The target is an HPr-rel-A system PqqD family peptide chaperone.

Target sequence: MSVALATGRFVFLRPDDVVCHVFSDGVVVYDEADGSVQALSPVAGEALLVCKSAGTIGVAELAARLELDQPSREELDSVSALLGQFESMGFLEHTAA

Starting antibody Fv (each chain numbered sequentially; H: marks heavy, L: light, and target residues have no prefix): VH: QVQLVQSGAEVKKPGSSVKVSCKASGGTSNIPLVSWVRQAPGQGLEWMGWIFTIYDWTNYAQKFQGRVIITADESSNTAYMELNSLKSEDTAVYYCAKIWAILIDGKYYFPGGPFDIWGQGTMVTVSS VL: DIVLTQTPLSLPVSLGDQASISCRSSQSLLRSGGDTRLHWYLQKPGQSPKLLIYKVSNRASGVPDRFSGSGSGTDFTLKISRVEAEDLGVYFCSQQGKLFRSTFGAGTKLELK

Folding the sequences together gives this model.
């Protein structure tokens, strides 16, 4: 893993167009761009809400805000995978640190 | 073919409340997003709000915020619209309507979101 | 909220006439995804509204090809090439804004002269 990825930032794209609603089994996400609606698991939903609230966030900060104190390599890999997933969904964009 | 069947006409006094039901039947009958639209006699259409039933998620037009409550009962495939503190200007036909949706792999798509199926309407008359 | 202004409010016609109904939006309806959620409904006397045209120009199932929609941005038009008796009624334009919030025009009554 390069130093750039470890210190890289993700910008939340179109915060006014991506609307989240918390419900009993997770978070439902509306995307204005295509008018779509889908549910996220409680963990993924919480992560996306944190990303949206922060505006710009990195792996370490997201892990801390998900209350992962001194996260293991496996936990950091999982958080990094969530950020990658959100980027592939069009909600985040990776920027160099 | 899905159909929306609404409860019957009501006559109410000012200051009271009304609750109109909208039952989905036929076809698959599960309708994820139901809107309510009203029409005063001789007037145009006015959107009131919607419910996304499986997510217990509602959205109301600003004009009705605080007076309208939209709910759903998934077991009976029925949505409800309750309007409180009725006034004579609330006299109208109340429609429920389905927003056109496509479900692909757990994700709902709404191609422009038109109202493709409407209930028959429920006349609510508010008079002293 | 986005205001839709329809003109005319009443459109007297003879059967076989061409008819044109305008809908003007207070704001551009062009979305970030490039679509425009402007729809047209027909309400015949004593009936519920029925979808005619969705997303500016797409005819709903069963709608005859004499109905066409056009426009972009803030200006939209519904045309009927040859009016038939079953076309009489009130035409509403509608837009769907963010998070499925909708507004309607005041309606255009298509009626016989």
């Amino acid at each position: 893993m390069s130093v750039a990825l470890a210190t890289g930032r993700f910008v939340f794209l179109r915060p006014d167009d991506v609307v989240c609603h918390v419900f009993s089994d997770g978070v439902v996400v509306y995307d204005e761009a295509d008018g779509s609606v889908q549910a996220l698991s409680p963990v993924a939903g919480e992560a996306l809400l944190v990303c949206k609230s922060a505006g710009t966030i990195g792996v370490a900060e997201l892990a801390a805000r998900l209350e992962l104190d001194q996260p293991s390599r496996e936990e950091l890999d999982s958080v990094s995978a969530l950020l990658g997933q959100f980027e592939s969904m069009g909600f985040l964009e990776h920027t160099a640190a | 073919q899905v159909q929306l069947v609404q409860s019957g006409a009501e006559v109410k006094k000012p200051g009271s409340s009304v609750k109109v039901s909208c039952k989905a039947s036929g076809g698959t009958s599960n309708i994820p997003l139901v809107s309510w639209v009203r029409q005063a006699p001789g007037q145009g259409l006015e959107w009131m709000g919607w419910i996304f039933t499986i997510y217990d998620w509602t959205n109301y037009a600003q004009k009705f915020q605080g007076r309208v409550i939209i709910t759903a009962d998934e077991s009976s495939n029925t949505a409800y619209m309750e309007l409180n503190s009725l006034k004579s200007e609330d006299t109208a036909v109340y429609y429920c309507a389905k927003i056109w949706a496509i479900l692909i792999d757990g994700k709902y798509y709404f191609p422009g979101g038109p109202f493709d199926i409407w209930g028959q309407g429920t006349m609510v008359t508010v008079s002293s | 909220d986005i205001v839709l202004t329809q003109t005319p409010l009443s459109l007297p016609v003879s059967l076989g006439d061409q008819a044109s109904i305008s809908c003007r939006s207070s704001q551009s309806l062009l979305r970030s995804g490039g679509d425009t959620r402007l729809h047209w409904y027909l309400q015949k006397p004593g009936q519920s509204p029925k979808l005619l045209i969705y997303k500016v120009s797409n005819r709903a199932s069963g709608v005859p090809d004499r109905f066409s929609g056009s426009g972009s941005g803030t200006d939209f038009t519904l045309k009927i090439s040859r009016v038939e008796a079953e076309d009489l009624g009130v035409y509403f334009c509608s837009q769907q804004g963010k998070l499925f919030r909708s507004t309607f025009g005041a309606g255009t009554k298509l009626e016989l002269k």

All structures and binding outcomes here are computational predictions, and none comes from an assay.

## Round 1: H:I54E and L:F100L

H:Ile54 in CDR-H2 only grazes Phe23, while L:Phe100 in CDR-L3 rests against Tyr30 and Val37. The binder bearing H:I54E and L:F100L is predicted to engage the target about as tightly as the starting design, which remains the current lead.

H:Glu54 stays peripheral, and L:Leu100 keeps Tyr30 but loses Val37. The backbone hydrogen bond from L:Leu99 shifts from Tyr30 to Glu32. The light-chain ring appears replaceable.

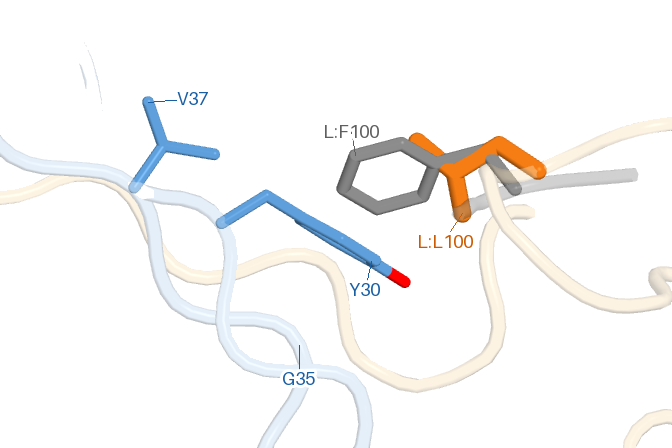
L:F100L beside Tyr30, Gly35 and Val37, with the old side chain gray, the new one orange and target residues blue. In every panel, a dashed line is a polar contact in that particular model; only those that persist from model to model count as bonds in the text.

## Round 2: H:Y55K

H:Tyr55 in CDR-H2 covers Phe23, Val28, Val37 and Ala39, and its backbone hydrogen-bonds to His21. Under H:Y55K, predicted affinity moves sharply downward, and the edit is dropped.

The lysine keeps Phe23 and Val28 and forms a salt bridge with Asp25, but loses Val37, Ala39 and the His21 bond. H:Trp57 gains a hydrogen bond to His21 and contact with Phe23. These gains apparently cannot replace a ring covering the hydrophobic patch.

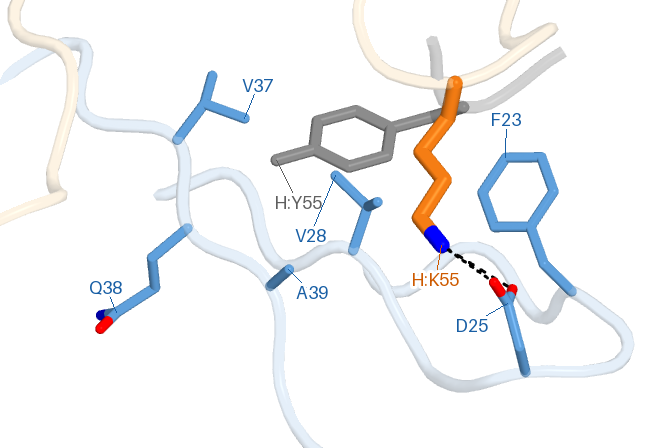
H:Y55K with Phe23, Asp25, Val28, Val37 and Ala39.

## Round 3: H:Y55F and H:Y109K

H:Tyr55 lies on that hydrophobic patch, and H:Tyr109 in CDR-H3 touches Ser36. Together, H:Y55F and H:Y109K leave the design a roughly equal binder in the model, so the current lead stands.

H:Phe55 retains all four nonpolar partners, without the His21 bond. H:Lys109 keeps Ser36 and pairs with Asp34, while L:Arg31 loses its packing against Glu32. The ring probably matters more than the hydroxyl at H:55, although the new salt bridge could mask a cost.

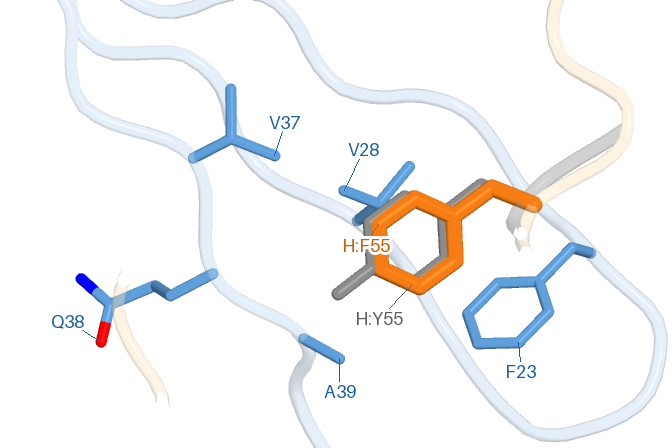
H:Y55F with Phe23, Val28, Val37 and Ala39.

## Round 4: L:F100E

L:Phe100 contacts Tyr30 and Val37, both on target strands. Given L:F100E, the variant is expected to roughly equal the current lead in binding, and it is not adopted.

The glutamate loses Val37 but still lies against Tyr30 and now hydrogen-bonds to it. L:Arg31 also bonds to Tyr30, giving up its packing on Glu32. Polar contacts may offset the lost hydrophobic one.

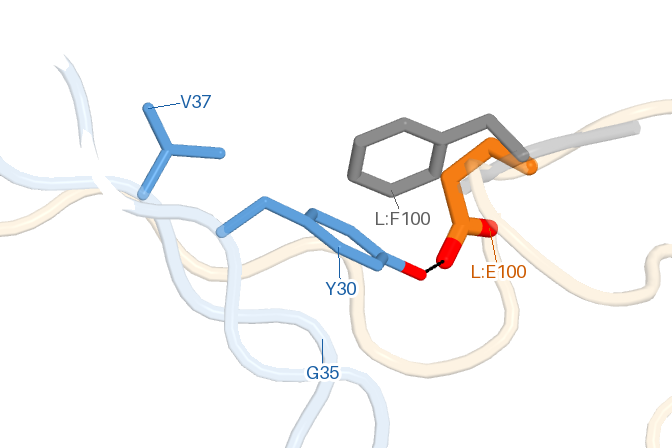
L:F100E with Tyr30, Gly35 and Val37.

## Round 5: H:F52V and H:Y109L

H:Phe52 in CDR-H2 sits against Val37, and H:Tyr109 against Ser36. The computed outcome of H:F52V with H:Y109L is a greatly destabilized complex, and both edits are discarded.

The variant cannot be placed reliably on the target, so its contacts are unknown. Replacing two rings with smaller side chains may remove too much packing surface, but neither edit can be singled out.

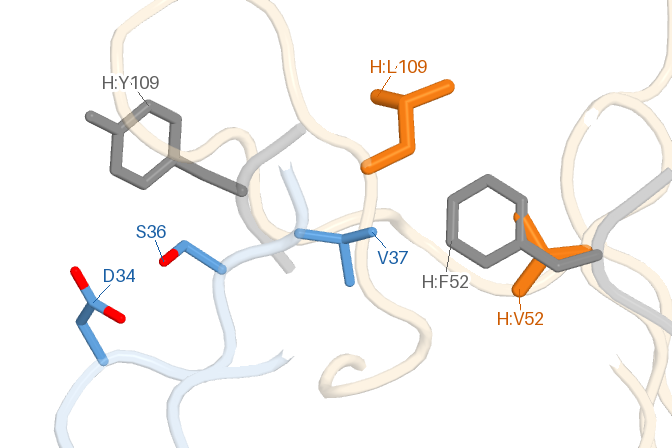
H:F52V and H:Y109L laid onto the earlier design's pose, with Asp34, Ser36 and Val37.

## Round 6: H:I99L and L:G33K

H:Ile99 in CDR-H3 has no lasting target contact, and L:Gly33 in CDR-L1 just brushes Ala33. Introducing H:I99L and L:G33K leaves predicted affinity essentially unchanged, and neither is kept.

H:Leu99 remains out of contact, while L:Lys33 settles against Ala33. L:Arg37 gains a hydrogen bond to Tyr30 and a salt bridge with Glu32, and L:Phe100 trades Val37 for Gly35. The added contacts seem to bring no net benefit.

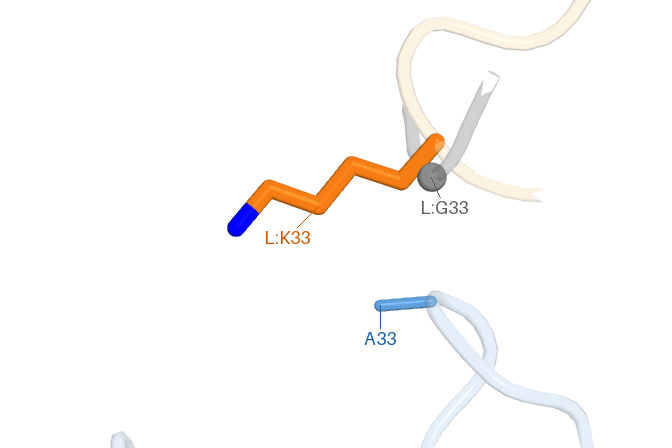
L:G33K with Ala33.

## Round 7: H:W100K and L:G33N

H:Trp100 in CDR-H3 makes no consistent contact, and L:Gly33 skims Ala33. The binder bearing H:W100K and L:G33N is predicted to engage the target more tightly than the current lead does, and takes its place.

H:Lys100 finds no regular partner, and L:Asn33 still only skims Ala33. The contacts do not explain the gain or show which edit supplies it.

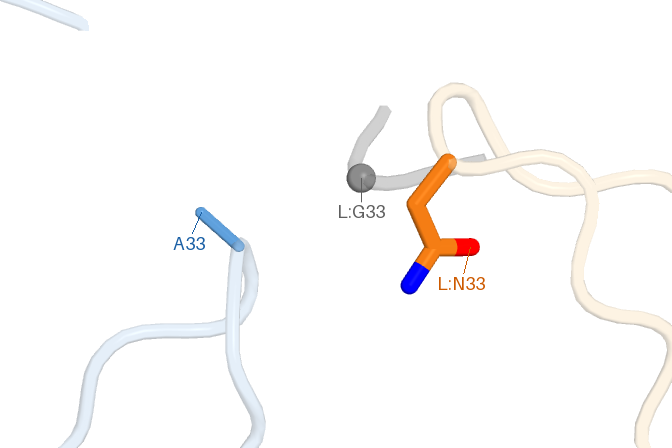
L:G33N with Ala33.

## Round 8: H:T53P and L:D35E

Neither H:Thr53 in CDR-H2 nor L:Asp35 in CDR-L1 holds onto the target. Under H:T53P and L:D35E, computed affinity moves upward, and both edits join the current lead.

The new residues also lack persistent contacts. L:Lys98 exchanges its Asp17 salt bridge for a hydrogen bond to the Asp16 backbone, and H:Phe110 loses a backbone bond with Gly35. Proline might stiffen the loop carrying H:Phe52 and H:Tyr55, but its contribution is not isolated.

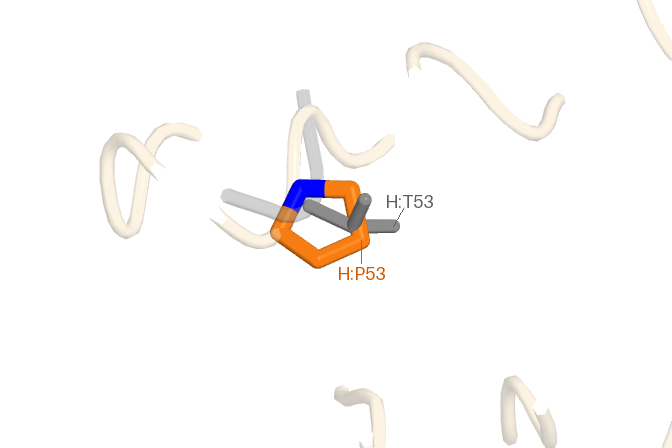
H:T53P, with no target residue near enough to draw.

## Round 9: H:P114A

H:Pro114 in CDR-H3 has no regular partner on the target. H:P114A leaves the design a stronger predicted binder and is carried forward.

The alanine has no partner either, but L:Arg31 gains a hydrogen bond to Tyr30 and L:Lys98 recovers its Asp17 salt bridge. The effect is probably indirect: removing proline's backbone constraint may let the neighboring light-chain loops seat better.

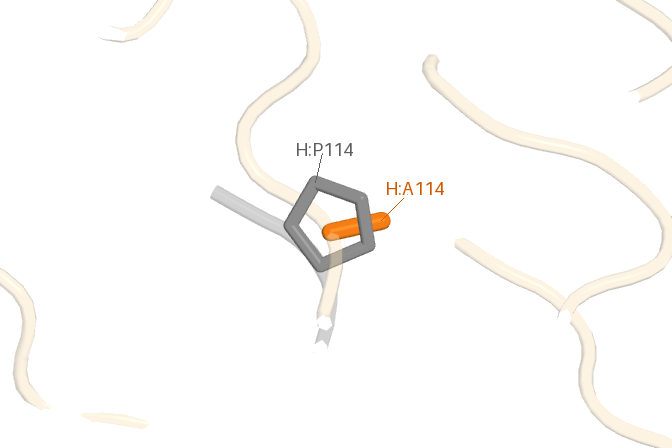
H:P114A, with no target residue in drawing range.

## Round 10: H:D56G

H:Asp56 in CDR-H2 hydrogen-bonds to His21 through its backbone. The modelled outcome of H:D56G is a complex of about the same stability, so the current lead keeps its aspartate.

Glycine makes the same bond, which suggests that the acidic side chain contributes little.

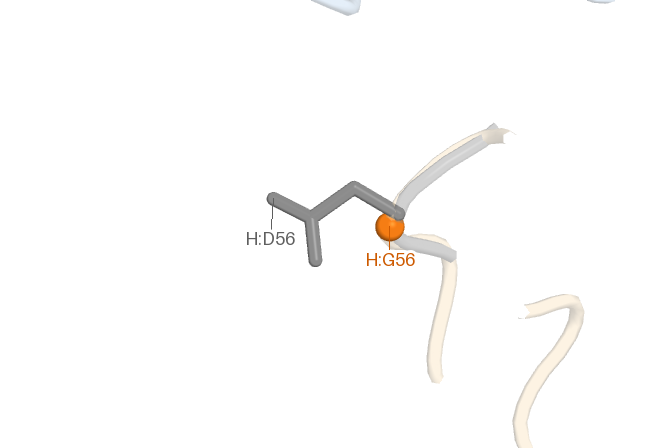
H:D56G, with no target residue close enough to show.

## Round 11: H:Y55L and L:K98H

H:Tyr55 spans the hydrophobic patch. L:Lys98 in CDR-L3 bonds to the Asp16 backbone, pairs with Asp17 and leans on Glu32. Given H:Y55L and L:K98H, the variant is expected to fall short of the current lead in binding, and it is set aside.

H:Leu55 keeps His21, Phe23 and Val28 but misses Val37 and Ala39. L:His98 makes only a hydrogen bond to Glu32. H:Trp57 and H:Tyr108 now pack against Val37, and L:Asn33 against Ala33. Both reduced coverage and the lost salt bridge could contribute to the decline.

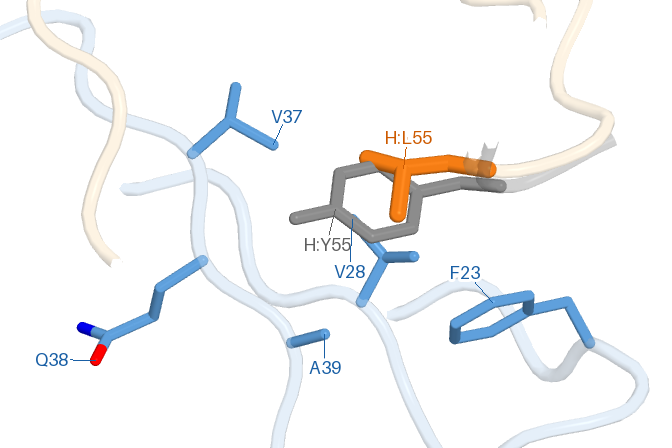
H:Y55L with Phe23, Val28, Val37 and Ala39.

## Round 12: L:R31K and L:K98R

L:Arg31 in CDR-L1 bonds to Tyr30 and pairs with Glu32, while L:Lys98 contacts Asp16, Asp17 and Glu32. Introducing L:R31K and L:K98R leaves predicted affinity about where it was, and the current lead is retained.

L:Lys31 keeps the salt bridge but loses the Tyr30 bond, and L:Arg98 reproduces the lysine's contacts. Positive charge seems more important at these acidic residues than which side chain carries it.

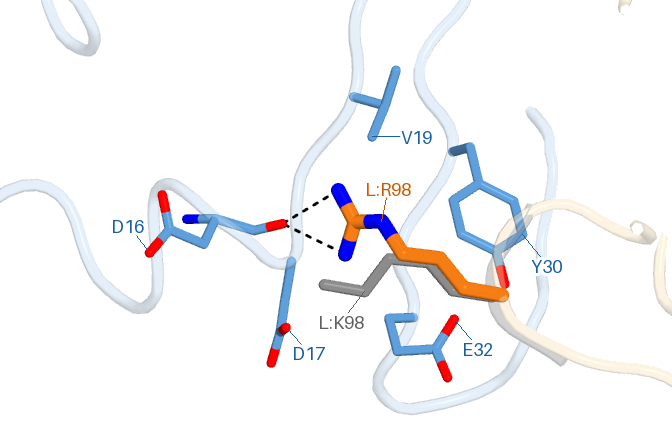
L:K98R with Asp16, Asp17, Val19, Tyr30 and Glu32.

## Round 13: H:Y55L and L:N33P

H:Tyr55 covers its nonpolar partners, and in the current lead L:Asn33 hydrogen-bonds to the Ala33 backbone. The binder bearing H:Y55L and L:N33P is predicted to engage the target less tightly, so neither edit is kept.

Leucine again misses Val37 and Ala39, and here loses the His21 bond too, though H:Trp57 picks up Val37. L:Pro33 merely grazes Ala33, and L:Arg31 loses its Tyr30 bond. Leucine's shorter reach is a plausible cause shared with round 11, but each round includes a second edit.

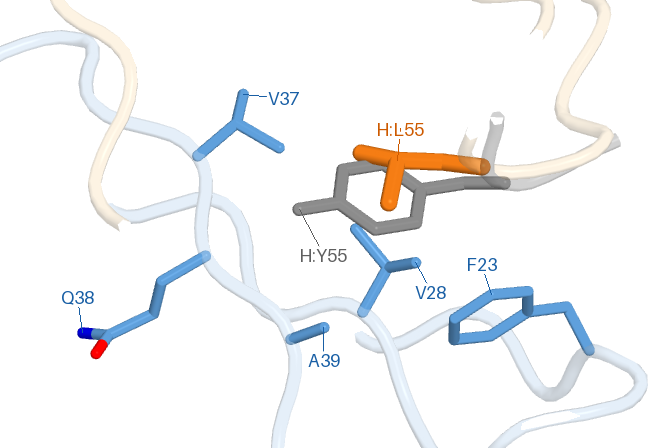
H:Y55L with Phe23, Val28, Val37, Gln38 and Ala39.

## Round 14: H:K107L

H:Lys107 in CDR-H3 forms a salt bridge with Asp34 and lies along Ser36 and Gln38. Under H:K107L, predicted affinity moves steeply downward, and the lysine stays.

Leucine retains only Gln38, and the salt bridge between L:Lys98 and Asp17 also disappears. This polar stretch likely suits a long side chain with a positive tip, and leucine offers neither the reach nor the charge.

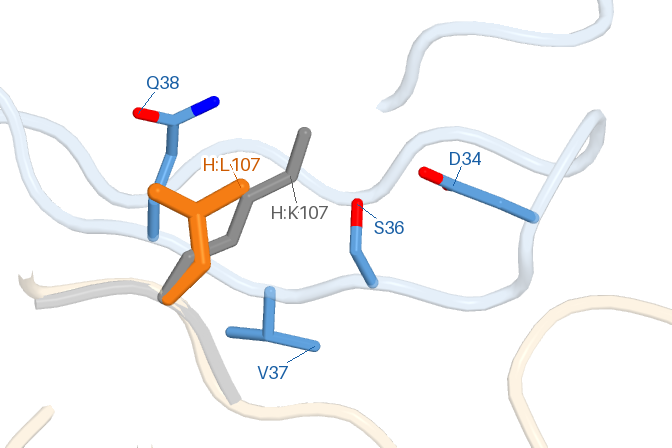
H:K107L with Asp34, Ser36, Val37 and Gln38.

## Round 15: H:F52I and H:G106I

H:Phe52 rests on Val37, and H:Gly106 in CDR-H3 lightly brushes Val37 and Gln38. H:F52I with H:G106I leaves the design a weaker predicted binder, and the pair is rejected.

H:Ile52 still meets Val37, while H:Ile106 adds only a glancing contact with Ala39. Elsewhere H:Trp57 gains Val19, H:Tyr109 gains Asp34 and H:Phe110 gains Val37, but L:Arg31 loses its Tyr30 bond. These contacts do not clearly explain the decline. Losing the H:52 ring would fit round 5 as well, though replacing a flexible glycine may also strain CDR-H3.

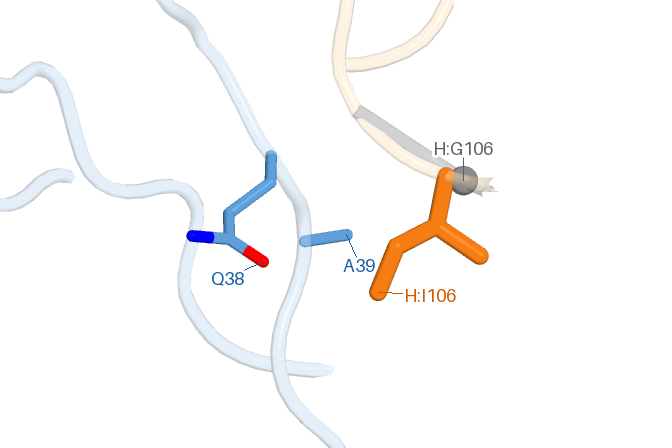
H:G106I with Gln38 and Ala39.

## Resulting design and target preferences

The best design is the lead from round 9, carrying H:T53P, H:W100K, H:P114A, L:G33N and L:D35E. It is predicted to bind far better than the start, and its interface is modelled with confidence.

Final sequence: VH: QVQLVQSGAEVKKPGSSVKVSCKASGGTSNIPLVSWVRQAPGQGLEWMGWIFPIYDWTNYAQKFQGRVIITADESSNTAYMELNSLKSEDTAVYYCAKIKAILIDGKYYFPGGAFDIWGQGTMVTVSS VL: DIVLTQTPLSLPVSLGDQASISCRSSQSLLRSNGETRLHWYLQKPGQSPKLLIYKVSNRASGVPDRFSGSGSGTDFTLKISRVEAEDLGVYFCSQQGKLFRSTFGAGTKLELK

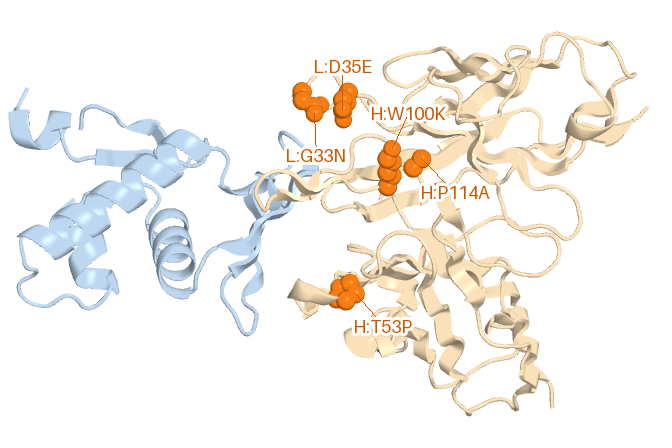
The whole final complex, with the target pale blue, the binder pale orange and side chains that differ from the start as orange spheres.

The predictions favor aromatic cover from CDR-H2: tyrosine, or probably phenylalanine, at H:55 over Phe23, Val28, Val37 and Ala39. They also suggest keeping H:Phe52 on Val37, although that evidence comes only from paired edits. H:Trp57 on His21, Val28 and Tyr30, L:Leu99 on Val19 and Tyr30, and the backbone bond between H:Tyr108 and Val37 support this interface but are untested.

Around that core, the predictions favor positive side chains facing acidic ones: lysine at H:107 for Asp34, and lysine or arginine at L:31 for Glu32 and at L:98 for Asp17. H:56 and L:100 tolerate the replacements tried. The predicted gains all come from positions with little or no direct contact when edited, possibly through changes in loop shape.

The clearest choices to avoid are lysine at H:55 and leucine at H:107, each of which causes a large predicted loss alone. Smaller aliphatic residues at H:52 or H:55 also appear unfavorable.